The starting design is a 77-residue minibinder that lays two helices against an acidic face of its target, the acyl carrier protein from Pseudorhodoplanes sp.

Target sequence: MALLRIALALLVTCTVARSATSLSVAGCQGAVTGLIADHFDVENPKVVPRANLEKDLGADDLDQVELVLAMEELFKIEIPDDEADRLKTVGDMVAFANRNAKTGCR

Starting binder: HLRRLERQLRRELREKVKEKAALKQARRQVQQQIKQAGGSARKELQQLAEELKKAIEEARKEISKTYKERQRVRAAL

Structure prediction before any mutation:
Amino acid sequence: MALLRIALALLVTCTVARSATSLSVAGCQGAVTGLIADHFDVENPKVVPRANLEKDLGADDLDQVELVLAMEELFKIEIPDDEADRLKTVGDMVAFANRNAKTGCR
Amino acid sequence: HLRRLERQLRRELREKVKEKAALKQARRQVQQQIKQAGGSARKELQQLAEELKKAIEEARKEISKTYKERQRVRAAL
């Protein structure tokens, strides 16, 4: 029963989200800040490059892994755990995306 | 053996995070539609938004469970 409800919701979102969603964003900073703002349900202006994920945005370990995996999906890259552990700020994530993204920005 | 399980759990995490993100995007779209709706249509959209909220909460629990399992496997490596 829960799977049927999820499947119905996904079918509705696939139709609507597809027509409303743009996967192409100018520059990696926009894509990364948008991804982070969506994750924490905060407005984009609060997601500045100097912001520390843990101290300023309140990210815990789960939030950090979710953000890393979301970046992998958005940019079609793989981020090793030791590289992911070095991403402490929004700017760190943007710089990583600028260096490594294969799609979704540039 | 354990390294293969670790990679499998990472793939599962990625899929679950992707599913949660899609549910969140769907809920935002429904909430935008609620702003334009009235009468019984608005009530039906509000019910759908609540169902999506519950699905998002369940997806978060599944991500947490899979994350913790992966961390235990990583510690055993």

Every structure and binding effect described here is a model's prediction, not an experimental finding.

From helix 1, the binder's Arg10, Arg14, Lys18, Lys20, Lys24 and Arg28 form salt bridges with target carboxylates, while Leu13 and Val17 rest on target Leu69 and Glu66. From helix 2, Ile63 and Tyr67 cover target Leu62, and Arg70 and Arg74 reach target Asp81. Each step alters the binder and is compared with the parent, the best design so far.

## Step 1: p.Leu23Asp

Leu23, in helix 1, has no steady target contact. With aspartate there, the design ranks about level with the parent, which stays. Asp23 forms a salt bridge with target Arg5, but binder Leu13 loses target Leu69, so the effects may cancel.

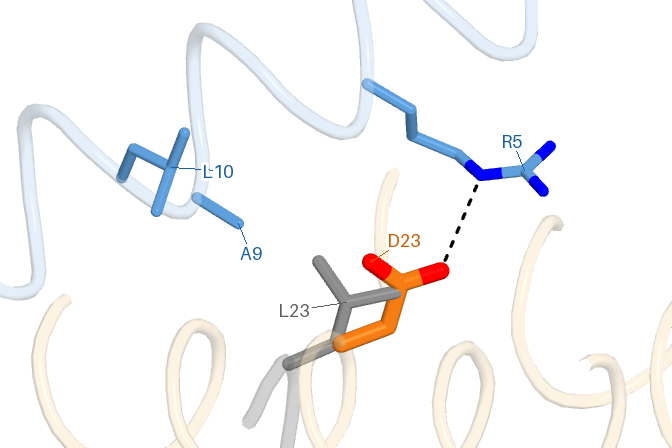
The p.Leu23Asp change near target Arg5, Ala9 and Leu10, with the old side chain gray, the new one orange and target residues blue. Throughout, dashed lines are the polar contacts of just the one model drawn; a bond that most other predictions lack is treated as absent in the text.

## Step 2: p.Glu51Asp

Glu51, in helix 2, holds nothing on the target. Shortening it leaves predicted binding essentially unchanged, and the change is dropped. Asp51 keeps the charge and finds no partner either.

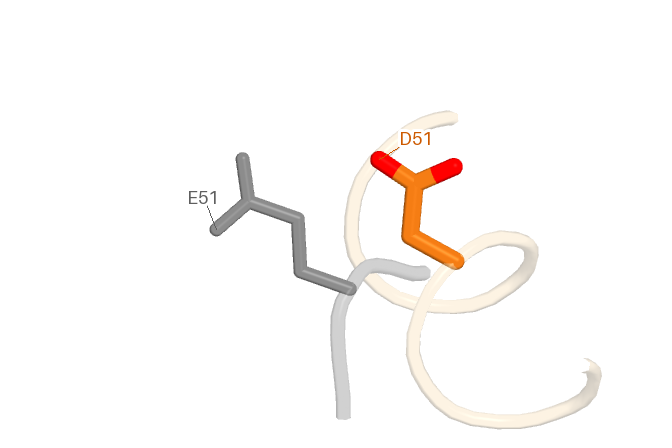
The p.Glu51Asp change, with no target residue close enough to draw.

## Step 3: p.Arg74His

Arg74 lies against target Asp81 and forms a salt bridge with it. The modelled interaction is about as strong with histidine, so the parent remains. His74, shorter and mostly neutral, loses the contact. Binder Arg70 also pairs with Asp81, which may make this bridge dispensable.

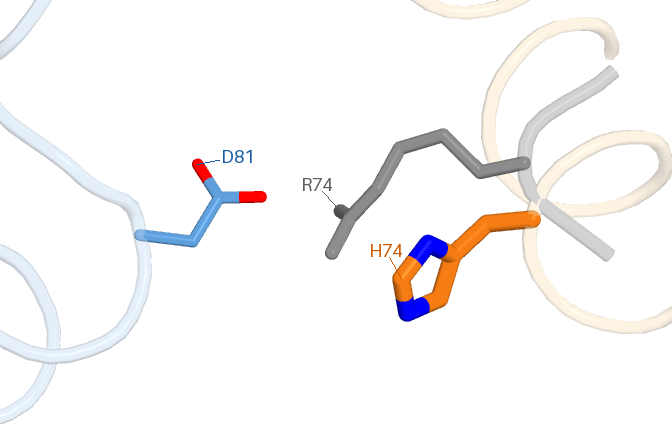
The p.Arg74His change beside target Asp81.

## Step 4: p.Lys20Asn/p.Leu52Met

Lys20 bridges to target Glu66, while Leu52, in helix 2, has no steady partner. The pair brings no clear predicted gain or loss and is set aside. Neither new residue engages the target, and binder Lys24 loses its links to target His39 and Asp41. These polar contacts seem individually expendable here.

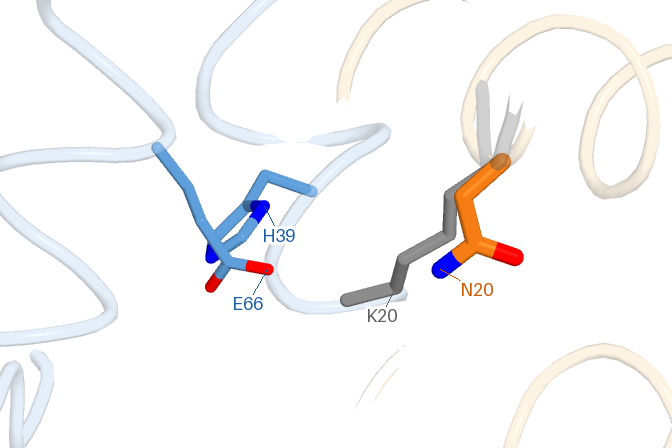
The p.Lys20Asn change near target His39 and Glu66.

## Step 5: p.Arg10Val/p.Leu52Phe

Arg10 forms a salt bridge with target Glu72 and a hydrogen bond to the backbone of target Ile79. Leu52 is free of steady contacts. This variant ranks lower and is discarded. The binder shifts its pose, and neither new residue holds the target. Valine can make neither of arginine's bonds, a plausible cause, though the bulkier Phe52 may contribute.

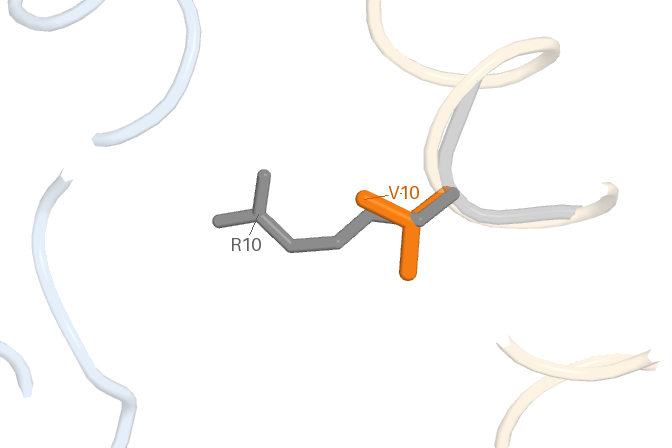
The p.Arg10Val change, with the old binder laid onto the new pose and no target residue close enough to draw.

## Step 6: p.Val17Leu/p.Ala26Leu

In helix 1, Val17 rests on target Glu66 and Ala26 has no steady contact. Together the leucines are predicted to weaken binding, so the parent stands. Leu17 touches target Glu66 and Leu69, and Leu26 reaches target Ala9 and Val12. The added contacts do not explain the loss.

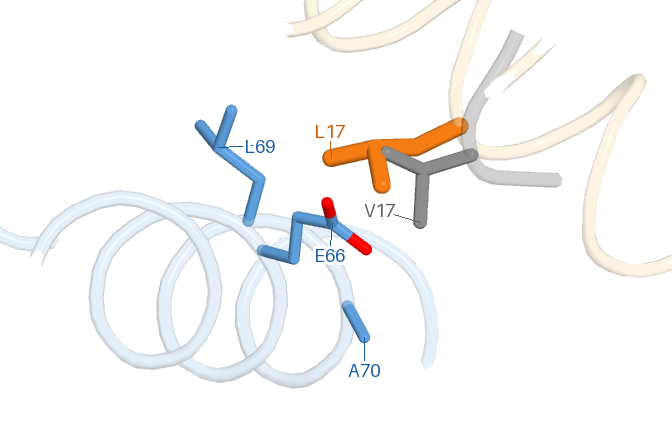
The p.Val17Leu change among target Glu66, Leu69 and Ala70.

## Step 7: p.Glu19Phe/p.Arg74Lys

Glu19, in helix 1, has no steady partner, and Arg74 pairs with target Asp81. The result is a predicted gain, and this design becomes the parent.

Lys74 keeps the salt bridge, while Phe19 only grazes target Leu10. Binder Gln25, Ala26 and Glu44 now meet target Thr13, Ala9 and Arg5, respectively. Replacing a carboxylate with a nonpolar ring may help the target's largely hydrophobic N-terminal helix settle against the binder, but neither change is tested alone.

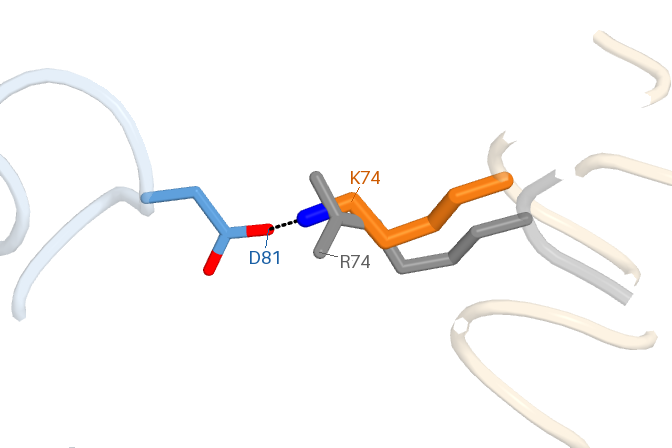
The p.Arg74Lys change beside target Asp81.

## Step 8: p.Arg14Lys

Arg14 forms a salt bridge with target Glu72. Lysine is expected neither to help nor to hurt, and is not adopted. Lys14 preserves the bridge and lies along target Leu69, Glu72 and Glu73, suggesting that either long, positive side chain serves.

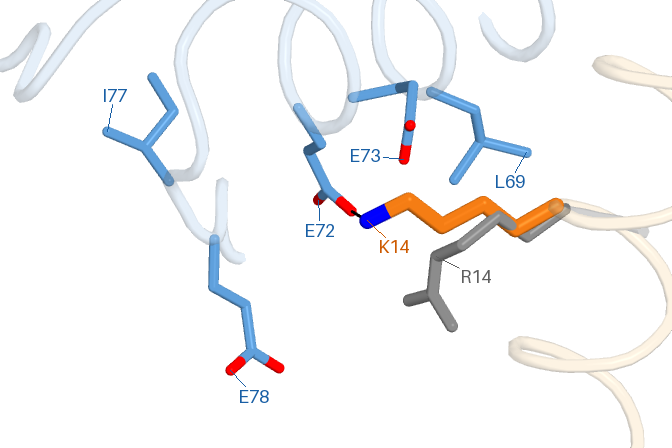
The p.Arg14Lys change near target Leu69, Glu72 and Glu73.

## Step 9: p.Gln47Glu

Gln47, in helix 2, just brushes target Arg5. The ranking hardly moves, and glutamine stays. Despite its complementary charge, Glu47 makes only the same glancing contact, with no steady salt bridge.

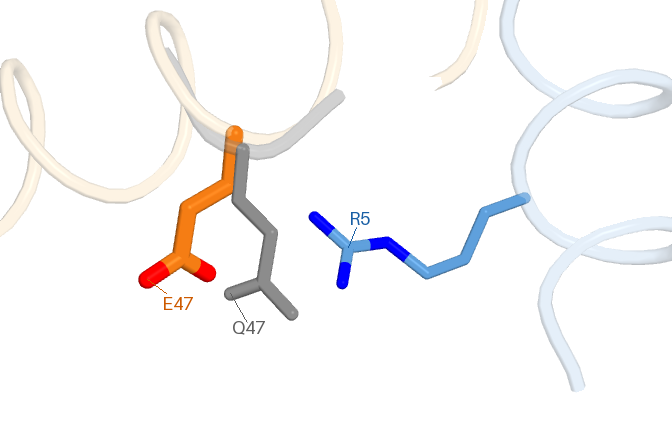
The p.Gln47Glu change beside target Arg5.

## Step 10: p.Ala26Leu

Ala26 now sits against target Ala9 and Thr13. Leucine alone makes little predicted difference and is not kept. Leu26 has no steady contact, and binder Gln25, Glu44 and Leu48 lose contacts with the target's N-terminal helix. This tolerance casts suspicion on Leu17 in step 6, although the parent differs.

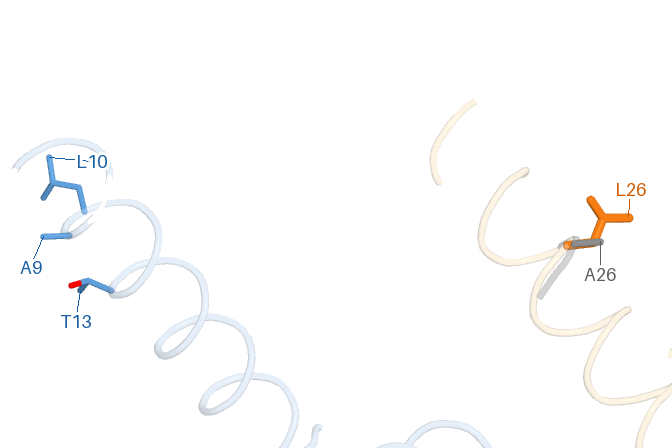
The p.Ala26Leu change near target Ala9, Leu10 and Thr13.

## Step 11: p.Glu51Asp

In this parent, Glu51 touches target Ala2 and bridges to target Arg5. The shorter acid ranks about the same, so Glu51 remains. Asp51 loses both contacts, implying that the bridge contributes little.

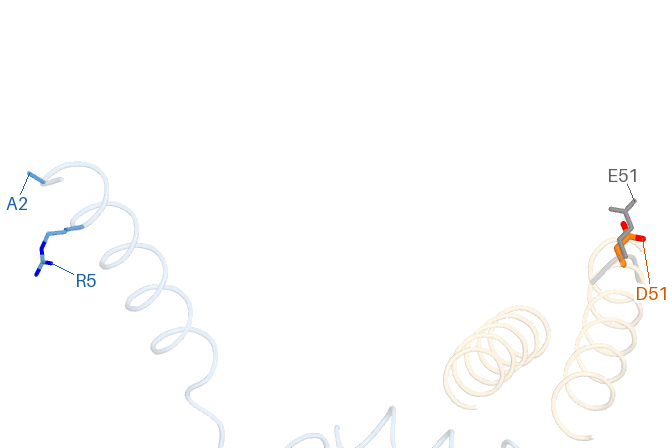
The p.Glu51Asp change near target Ala2 and Arg5.

## Step 12: p.Leu48Lys

Leu48, in helix 2, leans on target Arg5 and Ala9. Predicted binding holds roughly steady with lysine, and the parent is retained. Lys48 has no steady contact, perhaps being repelled by Arg5, and neighbouring contacts with the same target helix disappear. That patch appears loosely held.

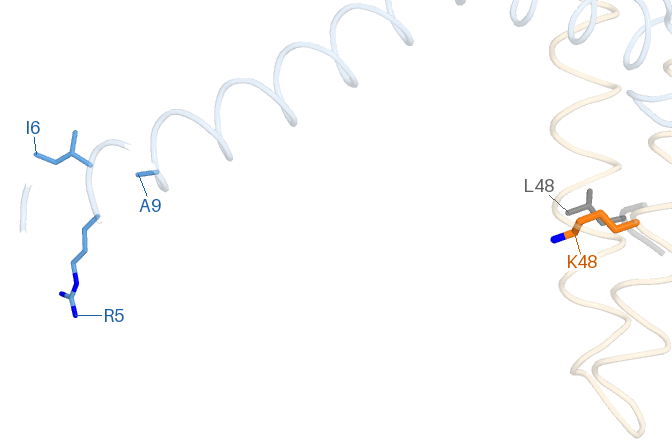
The p.Leu48Lys change near target Arg5, Ile6 and Ala9.

## Step 13: p.Arg14Lys/p.Glu51Asp

Arg14 pairs with target Glu72, and Glu51 meets target Ala2 and Arg5. Combined, the changes leave the modelled interaction much as it was, and neither is carried forward. Lys14 again keeps its bridge, while Asp51 touches target Ala2 and Ile6 but gives up the bridge to Arg5.

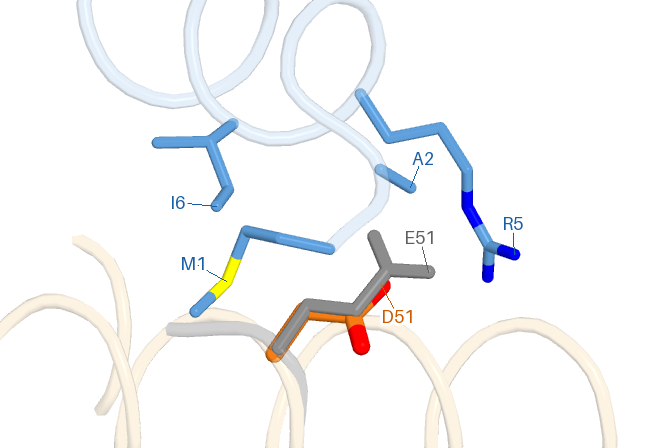
The p.Glu51Asp change near target Met1, Ala2, Arg5 and Ile6.

## Step 14: p.His1Ser

His1, in the loop at the binder's N-terminus, has no steady target contact. The serine variant ranks higher and takes over as parent. Ser1 makes no contact either. Elsewhere, binder Gln29 gains target Val16, while binder Leu48 and Tyr67 lose target Ala9 and Asp61. Serine often caps the start of a helix well, but the contacts offer no clear explanation.

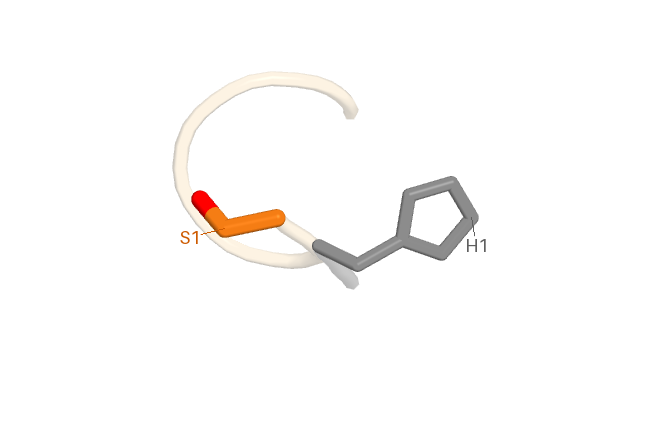
The p.His1Ser change, with no target residue close enough to draw.

## Step 15: p.Leu13Trp

Leu13 rests against target Leu69. Tryptophan brings a large predicted loss and is rejected. Trp13 touches target Val65 as well as Leu69, and new salt bridges appear elsewhere, but binder Ile63 loses target Glu66. The indole is probably too bulky for this site and disturbs the fit around it.

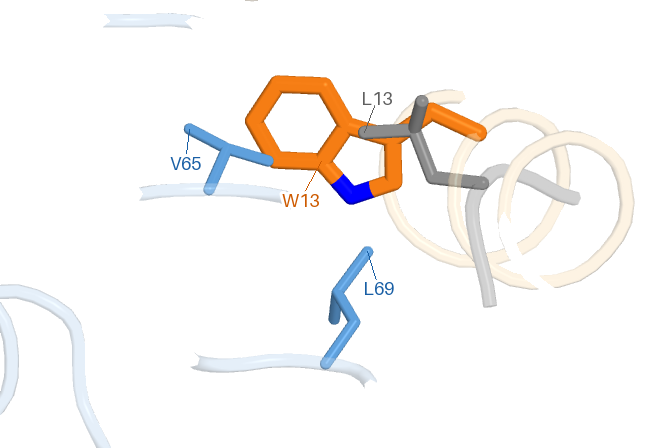
The p.Leu13Trp change against target Val65 and Leu69.

## Step 16: p.Arg10Phe/p.Phe19Leu

Arg10 holds target Glu72 and the Ile79 backbone, and Phe19 now lies on target Leu10. The modelled interaction gets weaker, so both original residues stay. Phe10 meets target Leu69 but makes neither polar bond, and Leu19 scarcely reaches Leu10. As in step 5, a loss accompanies removal of Arg10, though again a second change could share the blame.

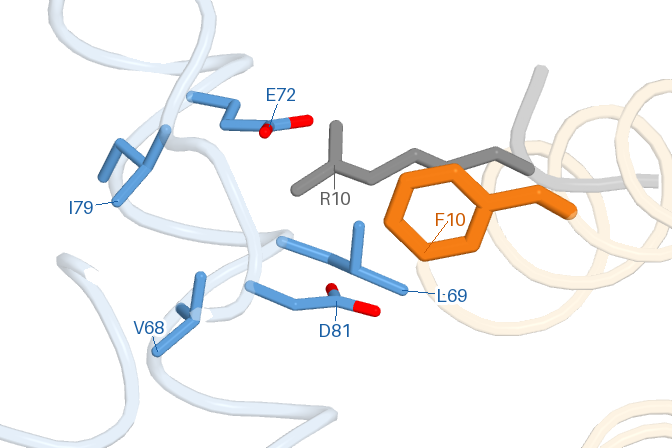
The p.Arg10Phe change near target Leu69, Glu72, Ile79 and Asp81.

## Step 17: p.Lys20Leu/p.Arg28His

Lys20 bridges to target Glu66, and Arg28 to target Asp38 and Asp41. Replacing both is predicted to weaken binding sharply, and the variant is dropped.

Leu20 only skims Glu66, and His28 has no steady contact. Binder Lys24 also loses its hydrogen bonds to the backbone of target Asp38 and His39, and binder Leu13 loses target Leu69. Since step 4 tolerates losing the Lys20 bridge, Arg28 is the likelier anchor, although leucine beside a carboxylate may add its own cost.

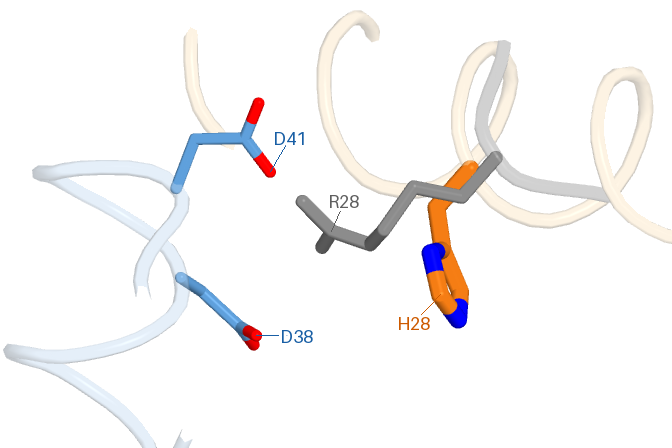
The p.Arg28His change near target Asp38 and Asp41.

## Step 18: p.Gln32Ala/p.Glu50Asp

Neither Gln32 in helix 1 nor Glu50 in helix 2 has a steady target contact. The design ranks alongside the parent, which is kept. Both new residues likewise stay clear of the target, and the loss of binder Gln29's contact with target Val16 seems to matter little.

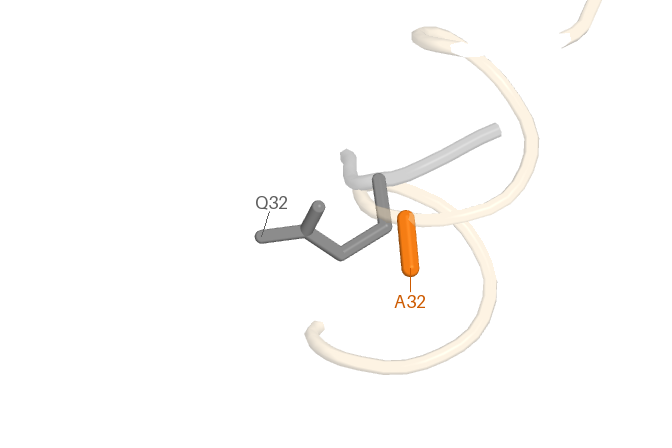
The p.Gln32Ala change, with no target residue close enough to draw.

## The final design and what this target wants

The best design is that of step 14, carrying p.His1Ser/p.Glu19Phe/p.Arg74Lys. It ranks far higher than the start, and its interface is predicted with confidence.

Final binder: SLRRLERQLRRELREKVKFKAALKQARRQVQQQIKQAGGSARKELQQLAEELKKAIEEARKEISKTYKERQRVKAAL

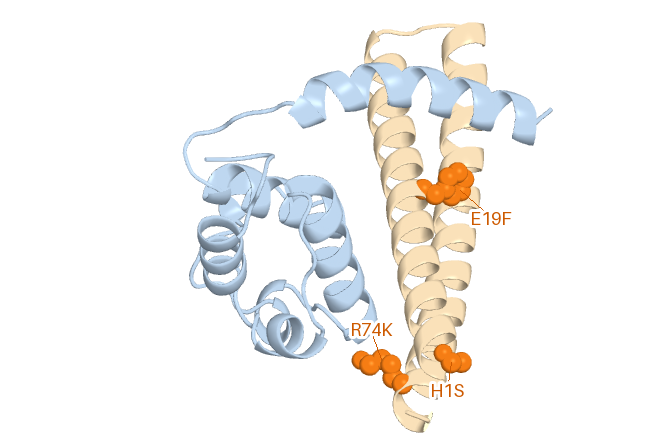
The final complex, with the target pale blue, the binder pale orange and side chains that differ from the start as orange spheres.

The predictions favor long, positive side chains facing the target's acids. Binder Arg10, at target Glu72 and Ile79, and Arg28, at target Asp38 and Asp41, look most important, though neither is changed alone. Lysine or arginine suits position 14, and the bridges from positions 20 and 74 appear more expendable.

Among these charges, the predictions favor modest nonpolar residues: Leu13 on target Leu69, and probably Val17 on target Glu66. Binder Ile63 and Tyr67 cover target Leu62 throughout much of the series but are untested. Phe19, facing target Leu10, and Lys74 are favored as a pair, and Ser1 is favored without touching the target. Positions 26, 47, 48 and 51, along the target's N-terminal helix, tolerate the single changes tried but gain nothing from them.

The predictions argue against tryptophan-sized bulk at position 13, stripping positive charge from position 10 or from 20 and 28 together, and assuming that more contacts mean a better fit.